# Nanobody edits against a Leotiomyceta single-stranded DNA-binding protein

Target, single-stranded DNA-binding protein from Leotiomyceta: MTLVGRLGADPELTDTGKGQVIKYVVGTSYGPKENRQTSWFRVASFAPEGSPQRDLVMGLTKGTLVYLEGDATMRTYEDSDGKKQSSLSLVQTKVEVLKRPQPKEEEIAPEAANA

Starting nanobody, numbered sequentially along the chain: QVQLVESGGGLVQAGGSLRLSCAASGRTSRVFAIGWFRQAQGKEREFVATIDLRDGKTYYTNSVKGRFTISRDDATNTVYLQMNSLKPEDTAIYYCAALGGPIELITFDEIFYDYWGQGTQVTVSS

In silico complex, binder last:
């Protein structure tokens, strides 16, 4: 599976008992401007400590635009209402930084527009 | 910063019941789901059940559906796994795990659970 999207938060490093994993989420936004939607994808990286790939992933930050390749796994379970729920997981095989986050046009501009 | 402590494991005969407890402490405000995973000797760890703490919805793997019930105590940050009609294939180390983060997206994949307990052994004899 391949996608282009932005990190929703800084990556988090976790010990799993079997080794370390770096976890992050990537959002893809699409649709008409008045009905823009974002799909969120959970991503895991098993890049070993000391590798260039480890340094790349740990250097990602919220808002970073990335090109991502990963092995996709879909798991389906029934919820308490008897409905099937699906969970998509990606194990990263490749990630490239396309664009670093700019200082947000973060809330500063909207306040000026309303005042 | 979240600690999870399992209890209630032990030896039980087939057809019996056990209740596992998972007590959560520390900075639990980011935690929106708590689940149970298990690992039989020589096998990969597998999903058992999860409860979404936001709406109380529960999820089960097929092999335990109808036999196991996950629940929570709203006052004590404790999640329970009631295991009825136990079978020898339920023998495993049972782990409690917590799912948190800024993006509240439910998953059944162990690699995304942030915090883990030490595990409690459940042994079901024939």
């Amino acid at each position: 599976m391949t996608l282009v999207g932005r990190l929703g938060a800084d990556p988090e490093l976790t010990d799993t008992g079997k080794g370390q994993v770096i976890k992050y989420v990537v959002g893809t936004s699409y649709g008409p401007k008045e009905n823009r939607q974002t799909s969120w994808f959970r991503v895991a990286s098993f890049a070993p400590e000391g590798s260039p790939q480890r340094d790349l992933v740990m250097g990602l930050t919220k808002g970073t635009l990335v090109y991502l390749e990963g092995d996709a796994t879909m798991r389906t379970y029934e919820d308490s209402d008897g409905k099937k729920q699906s969970s998509l997981s990606l194990v990263q095989t490749k990630v490239e930084v396309l664009k670093r986050p700019q200082p947000k046009e973060e809330e500063i501009a909207p306040e000026a527009a309303n005042a | 910063q979240v600690q999870l402590v399992e209890s209630g494991g032990g030896l039980v005969q087939a057809g019996g019941s056990l209740r596992l407890s998972c007590a959560a402490s520390g900075r639990t405000s980011r935690v929106f789901a708590i689940g149970w995973f298990r690992q039989a000797q020589g096998k990969e760890r597998e999903f058992v059940a999860t409860i979404d703490l936001r709406d109380g919805k529960t999820y089960y793997t097929n092999s335990v559906k109808g036999r196991f019930t996950i629940s929570r105590d709203d006052a004590t940050n404790t999640v329970y796994l009631q295991m009825n009609s136990l079978k020898p294939e339920d023998t495993a180390i049972y782990y409690c795990a917590a799912l948190g983060g800024p993006i509240e997206l439910i998953t059944f994949d162990e690699i995304f659970y942030d915090y883990w307990g030490q595990g409690t052994q459940v042994t079901v004899s024939s």

Every structure and statement about binding here comes from computation, not experiment.

## CDR3 along the target's strands

The first mutant, L105V/F108Y, was computed to be strongly unfavorable relative to the starting nanobody. In CDR3, L105 had rested on the target's W40 and R42, with a backbone hydrogen bond to R42, while F108 lay against target Y77 and S87. The mutant could not be placed reliably, perhaps because valine had too little reach or the tyrosine hydroxyl did not fit.

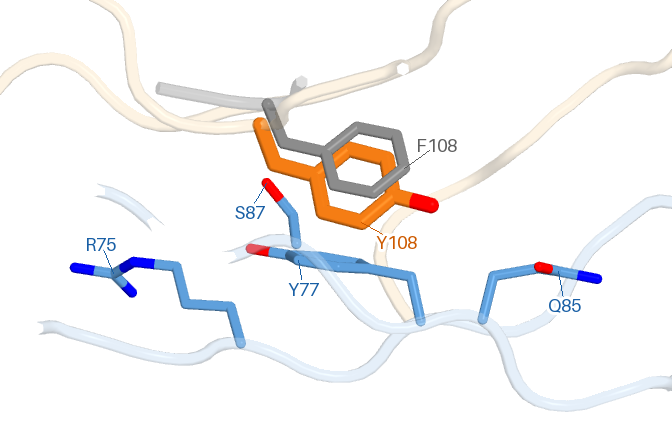
F108Y near target R75, Y77, Q85 and S87, with the old side chain gray, the new one orange and target residues blue. These views use one predicted model apiece and draw its polar contacts as dashes; the text counts only contacts that most of the models share.

With T107S/D114R, computed binding went up, and this mutant became the parent sequence, the base for further edits. Near the end of CDR3, D114 had formed a salt bridge with target K23 but sat close to the like-charged E12; arginine paired with E12 instead. S107 gave up threonine's packing on target R42 and hydrogen bond to S87, while the binder's Y59, I106 and F108 gained contacts with E78, Q85 and R75, respectively. Either the charge swap or the repacking could have helped.

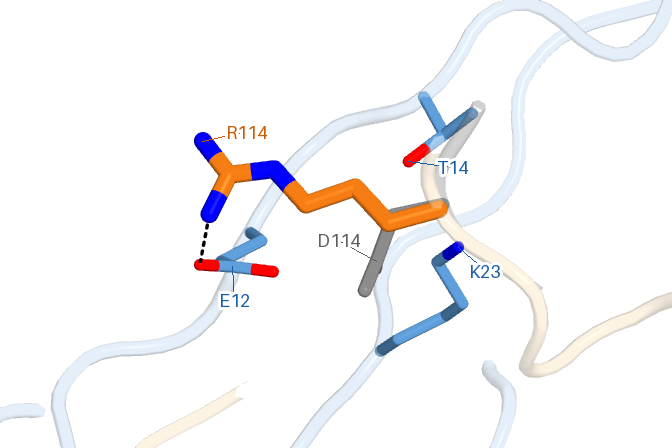
D114R beside target E12, T14 and K23.

L105F/F108E was predicted to be highly deleterious, and no dependable pose emerged. In the parent sequence, F108 covered the target's R75, Y77, Q85 and S87. Glutamate might in principle pair with R75, but it offers little nonpolar surface, and the bulkier F105 may also have crowded target W40 and R42.

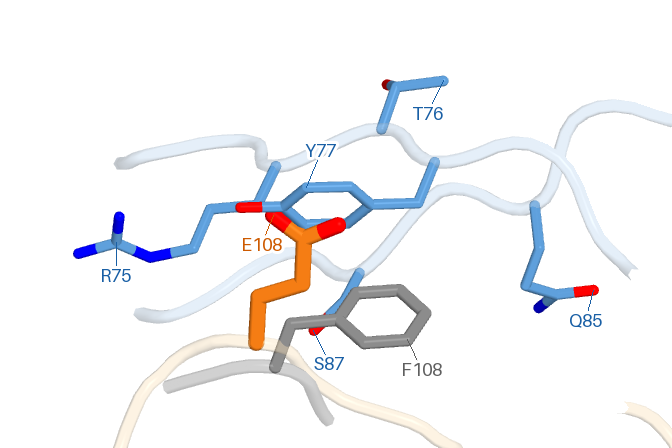
F108E, overlaid on the earlier design's pose, with target R75, T76, Y77, Q85 and S87.

The modelled interaction also got much weaker with F32Y/F108Y, which had no settled position on the target. F32, in CDR1, had only grazed target R42. Tyrosine at 108 had now appeared in two poor mutants, suggesting that a hydroxyl was unwelcome beside target Y77 and S87, although it was never tested alone.

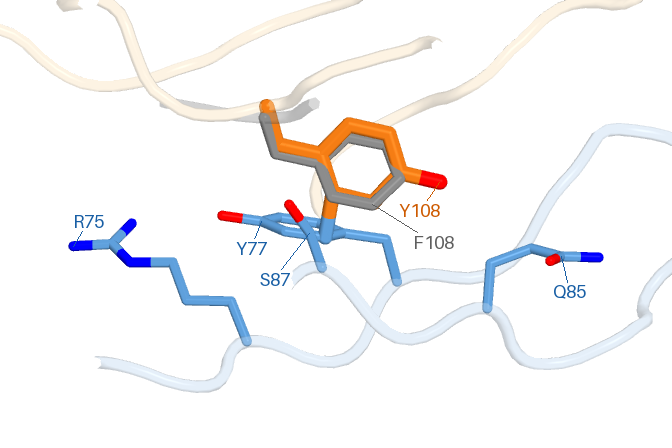
F108Y among target R75, Y77, Q85 and S87.

L105Y/F112W was expected to be a weaker binder than the parent sequence. Y105 kept the backbone hydrogen bond to target R42 but lost leucine's packing on W40 and R42. In CDR3, F112 had nestled among target K23, R42, V43, A44 and S89, and tryptophan kept these contacts except A44. Despite new packing elsewhere, the binder's I106 and F108 also left target Q85, so the larger rings seemed to fit less snugly.

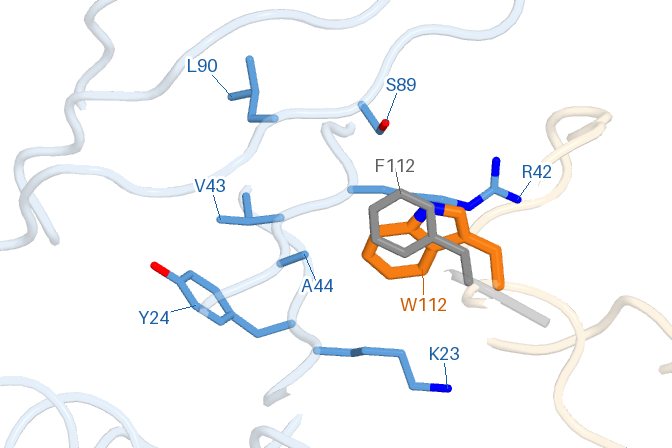
F112W with target K23, Y24, R42, V43, A44, S89 and L90.

## CDR2 and the hydrophobic side chains of CDR3

Computed binding fell sharply for T58P/F112Y, and the model found no convincing complex. The backbone of T58, in CDR2, had hydrogen-bonded to the backbone of target S80. Proline lacks an amide hydrogen and restricts the chain, which could have disrupted that pairing, while Y112 may have pushed a hydroxyl toward target V43 and A44.

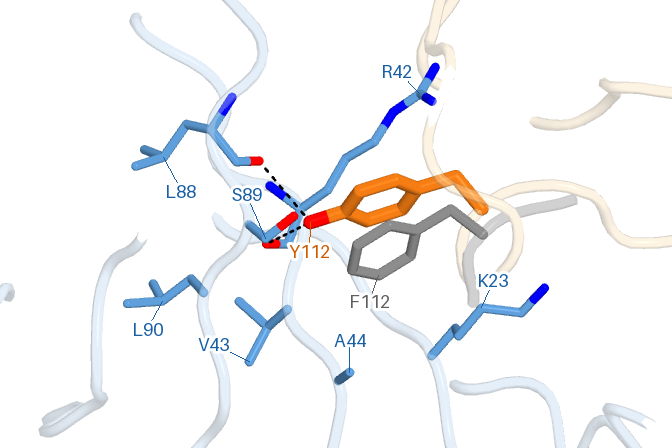
F112Y with target K23, R42, V43, A44, L88, S89 and L90.

S29F/Y59F was predicted to be beneficial and became the new parent sequence. Position 29, in CDR1, had no lasting target contact before or after. In CDR2, F59 stayed against target E78, D79 and Q85 but no longer packed on Y77, so the hydroxyl appeared dispensable. The binder's I111 picked up target V21, while I106 and F108 lost Q85. These small shifts did not clearly explain the gain.

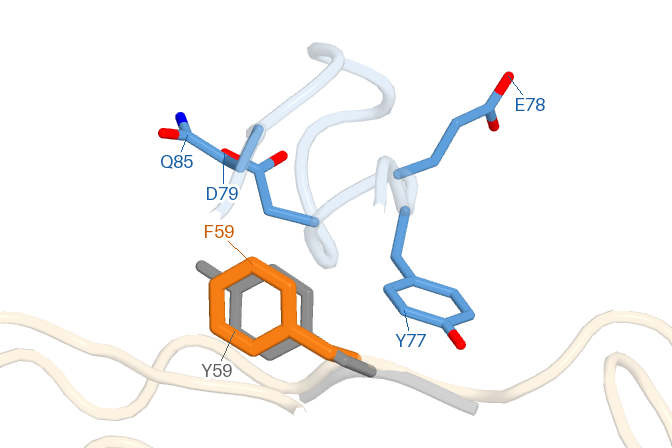
Y59F beside target Y77, E78, D79 and Q85.

For I103Y/F108L, the modelled interaction got far weaker and the binding mode was unresolved. I103, in CDR3, had sat on the target's G8, V25 and W40, a nonpolar patch well matched to a branched aliphatic side chain. Tyrosine may have been too long there, and L108, though still hydrophobic, lacked the flat ring that had met target R75 and Y77.

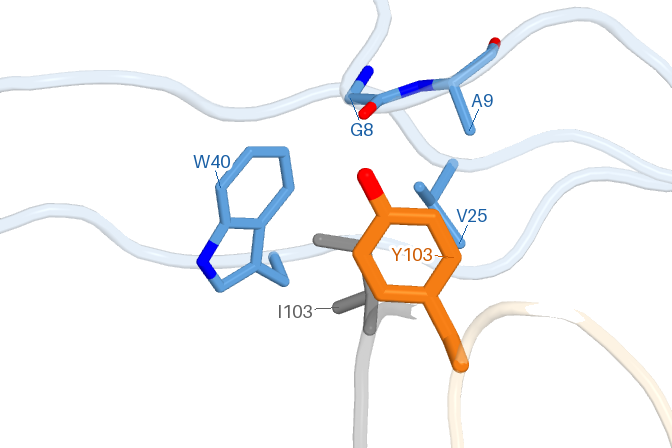
I103Y near target G8, A9, V25 and W40.

F108N/F112I was computed to be very unfavorable, again without a trustworthy pose. It removed both the ring facing target R75, Y77 and S87 and the ring lodged among K23, R42, V43, A44 and S89. Phenylalanine can pack against the long arms of lysine and arginine, and a small amide and a branched chain were probably poor substitutes.

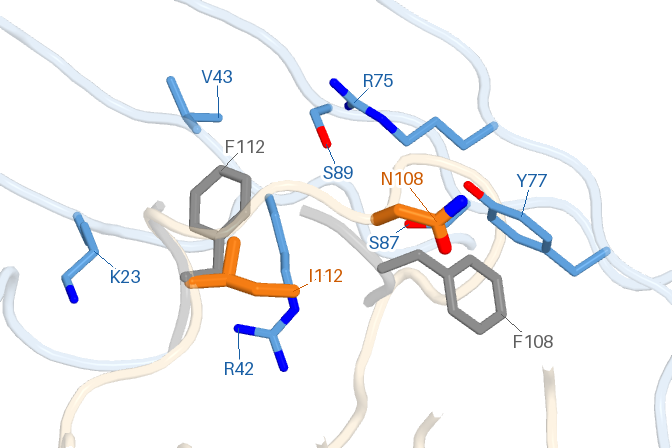
F112I and F108N, superposed on the earlier design's pose, with target K23, R42, V43, R75, Y77, S87 and S89.

## The target's acidic loop and the end of CDR3

G56S/K57F was expected to be a much weaker binder and could not be docked with any certainty. In CDR2, K57 had packed against target D79 and formed salt bridges with D79 and D81, which phenylalanine cannot do. G56 had only brushed target S80, but replacing glycine could also have strained the turn.

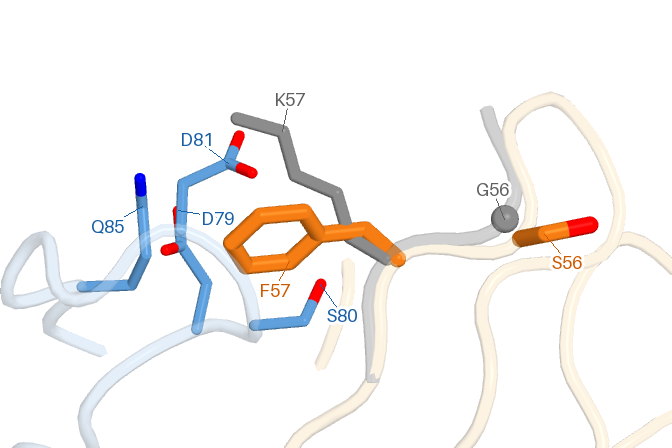
K57F and G56S, placed on the earlier design's pose, near target D79, S80, D81 and Q85.

With T58S/I106F, computed binding went down steeply, though the complex was still modelled. S58 retained the backbone pairing with target S80 but lost threonine's additional hydrogen bond to it. Position 106, in CDR3, remained only marginally in contact with target R42 and S87, and the binder's I111 slipped off V21. Such modest changes did not account for the size of the drop.

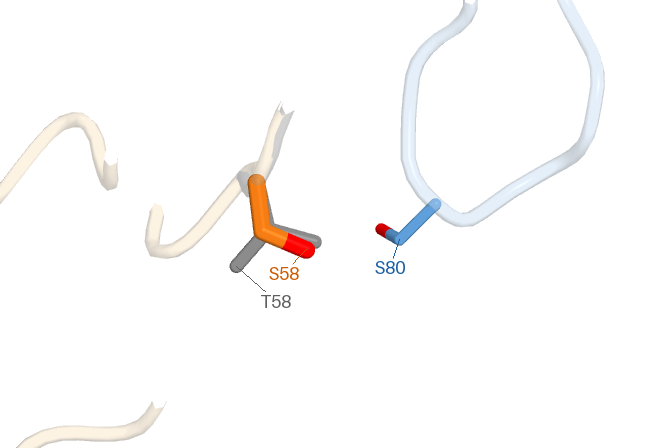
T58S next to target S80.

D109E/Y113E was predicted to be severely deleterious, leaving no reliable pose. In CDR3, D109 had hydrogen-bonded to target S89, and an extra methylene could have carried the carboxylate out of position. Y113 had made only glancing contact with target K23, so any harm from replacing it may have come through loop shape or the added negative charge.

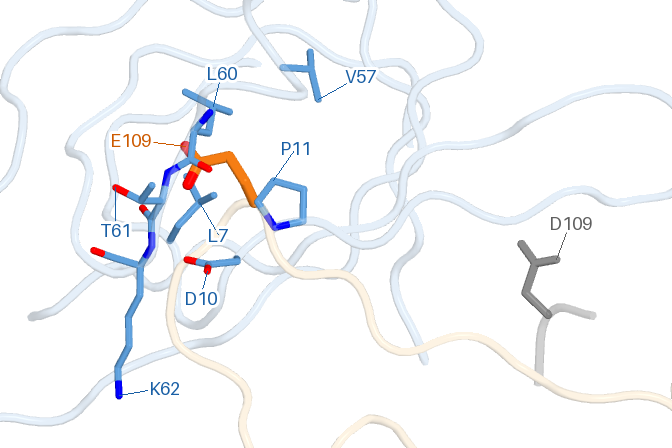
D109E, overlaid on the earlier design's pose, with target L7, D10, P11, V57, L60, T61 and K62.

The modelled interaction became much weaker for F59G/Y113Q, whose placement was also uncertain. Glycine removed the whole ring that had lain along target E78, D79 and Q85, and may have loosened the CDR2 strand. Since Y113 had hardly met the target, position 59 was the more obvious suspect, but the edits were not separated.

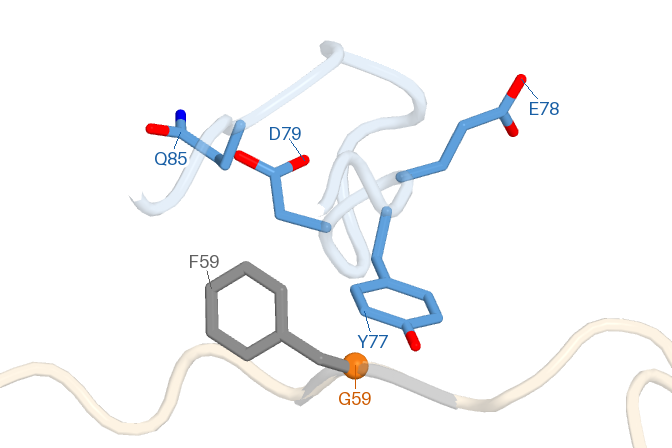
F59G, superposed on the earlier design's pose, near target Y77, E78, D79 and Q85.

K57H/F59R was computed to be markedly unfavorable and gave no well-defined complex. Histidine is shorter than lysine and mostly neutral, so it was unlikely to keep the salt bridges to target D79 and D81. Arginine at 59 put a positive charge near the same acidic stretch, but apparently could not make up for replacing both the lysine and the ring.

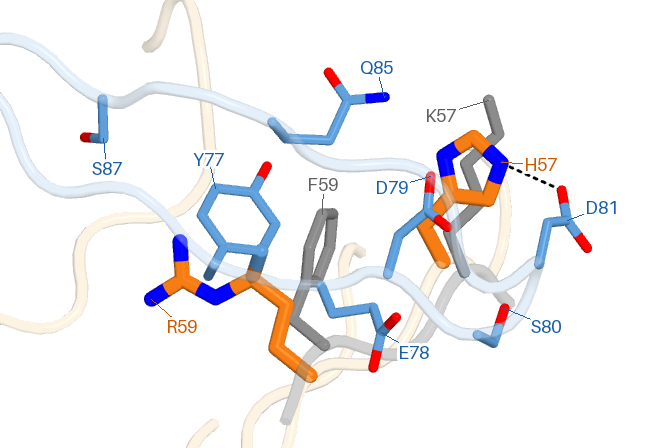
F59R and K57H with target Y77, E78, D79, S80, D81, Q85 and S87.

Computed binding dropped heavily with K57Y/F112W, and no credible pose remained. Tryptophan at 112 had earlier been compatible with a modelled complex, albeit a weaker one. That pointed toward the loss of K57's charge against target D79 and D81, though the parent sequence had changed in between.

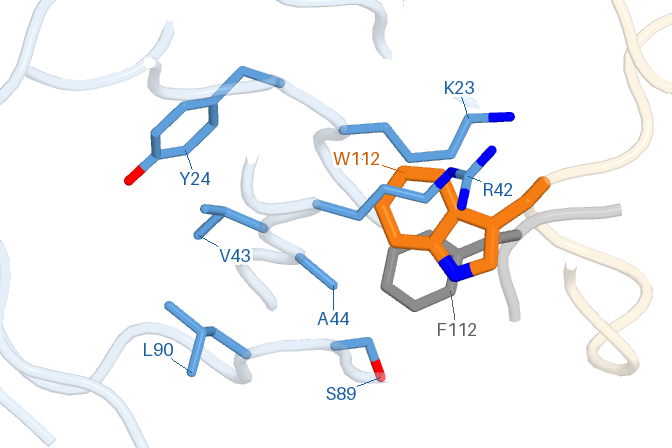
F112W among target K23, Y24, R42, V43, A44, S89 and L90.

## CDR3 around the target's K23, W40 and R42

R54S/R114D was expected to be a stronger binder and took over as the parent sequence. Position 54, in CDR2, had no persistent target contact with either residue. Restoring D114 exchanged the salt bridge to target E12 for the original one to K23, bringing back the nearby like charge. The binder's L99 now packed on target R42, G100 made a backbone hydrogen bond to it, and P102 reached A9, while I111 left V21.

Both directions of the swap at 114 had thus accompanied a predicted gain, so neither charge was clearly preferred. A better-seated CDR3 may have mattered more, possibly as an indirect effect of R54S.

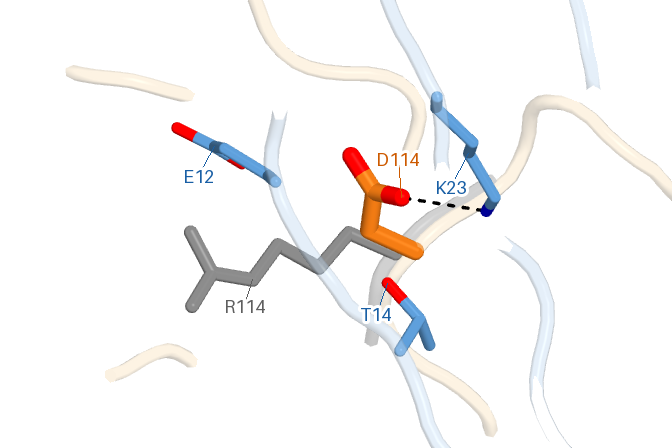
R114D beside target E12, T14 and K23.

F59Y/I103F was predicted to be strongly deleterious. Y59 kept target D79 and Q85 but lost E78. F103 preserved isoleucine's packing on target V25 and W40 and its backbone hydrogen bond to R42, and also reached G8. The binder's L105 and I106 gained contacts too, but P102 came off target A9 and V25, and D109 off R75. The larger ring may have displaced its neighbors, although the restored hydroxyl at 59 could share the blame.

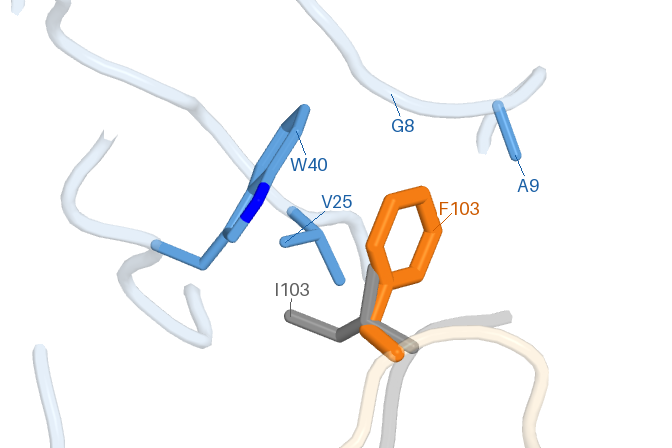
I103F against target G8, A9, V25 and W40.

With L105R/Y113L, the modelled interaction got far weaker and the nanobody had no dependable pose. Arginine replaced a leucine that packed on target W40 and R42, plausibly setting one positive charge against another. Y113 had only skimmed target K23, yet every mutant replacing it had fared badly, so a role in supporting CDR3 remained possible.

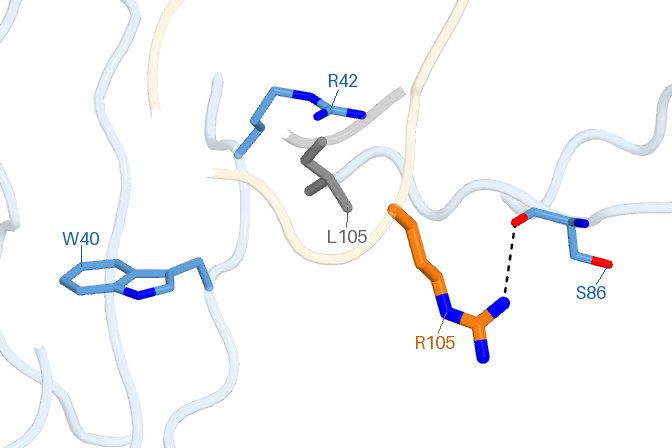
L105R near target W40, R42 and S86.

## What this target wants from a binder

The best design overall carried S29F/R54S/Y59F/T107S, with position 114 back at aspartate. It had a confidently predicted interface and was expected to be a much stronger binder than the starting nanobody.

Final sequence: QVQLVESGGGLVQAGGSLRLSCAASGRTFRVFAIGWFRQAQGKEREFVATIDLSDGKTFYTNSVKGRFTISRDDATNTVYLQMNSLKPEDTAIYYCAALGGPIELISFDEIFYDYWGQGTQVTVSS

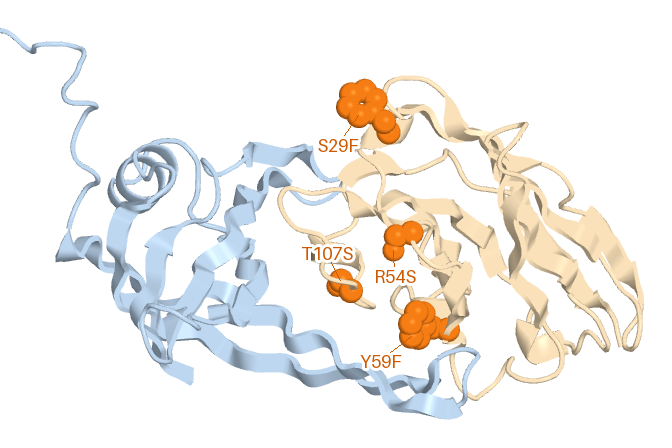
The whole final complex, with the target pale blue, the binder pale orange and side chains that differ from the start as orange spheres.

The predictions favor a CDR3 that wraps the target's R42, with backbone hydrogen bonds from G100, I103 and L105. They favor medium-sized aliphatic side chains at 103 and 105, over target V25 and W40. They also favor phenylalanine at 108, against target R75 and Y77, and at 112, among K23, R42, V43 and A44. A short acid at 109 bridges target R75 and S89, while either charge at 114 can find a partner.

On the target's acidic stretch, the predictions favor lysine at 57 for D79 and D81, threonine at 58 for S80, and phenylalanine at 59 along E78, D79 and Q85. The framework adds F47 on target Y77 and K65 paired with E78.

The changes to avoid are rings at 103 or 105, loss of the charge at 57, and replacement of F108, F112 or Y113, even with similar residues. Because edits always came in pairs, these preferences are inferences. The predicted gains came from edits at the margins or outside the interface that left the central side chains in place.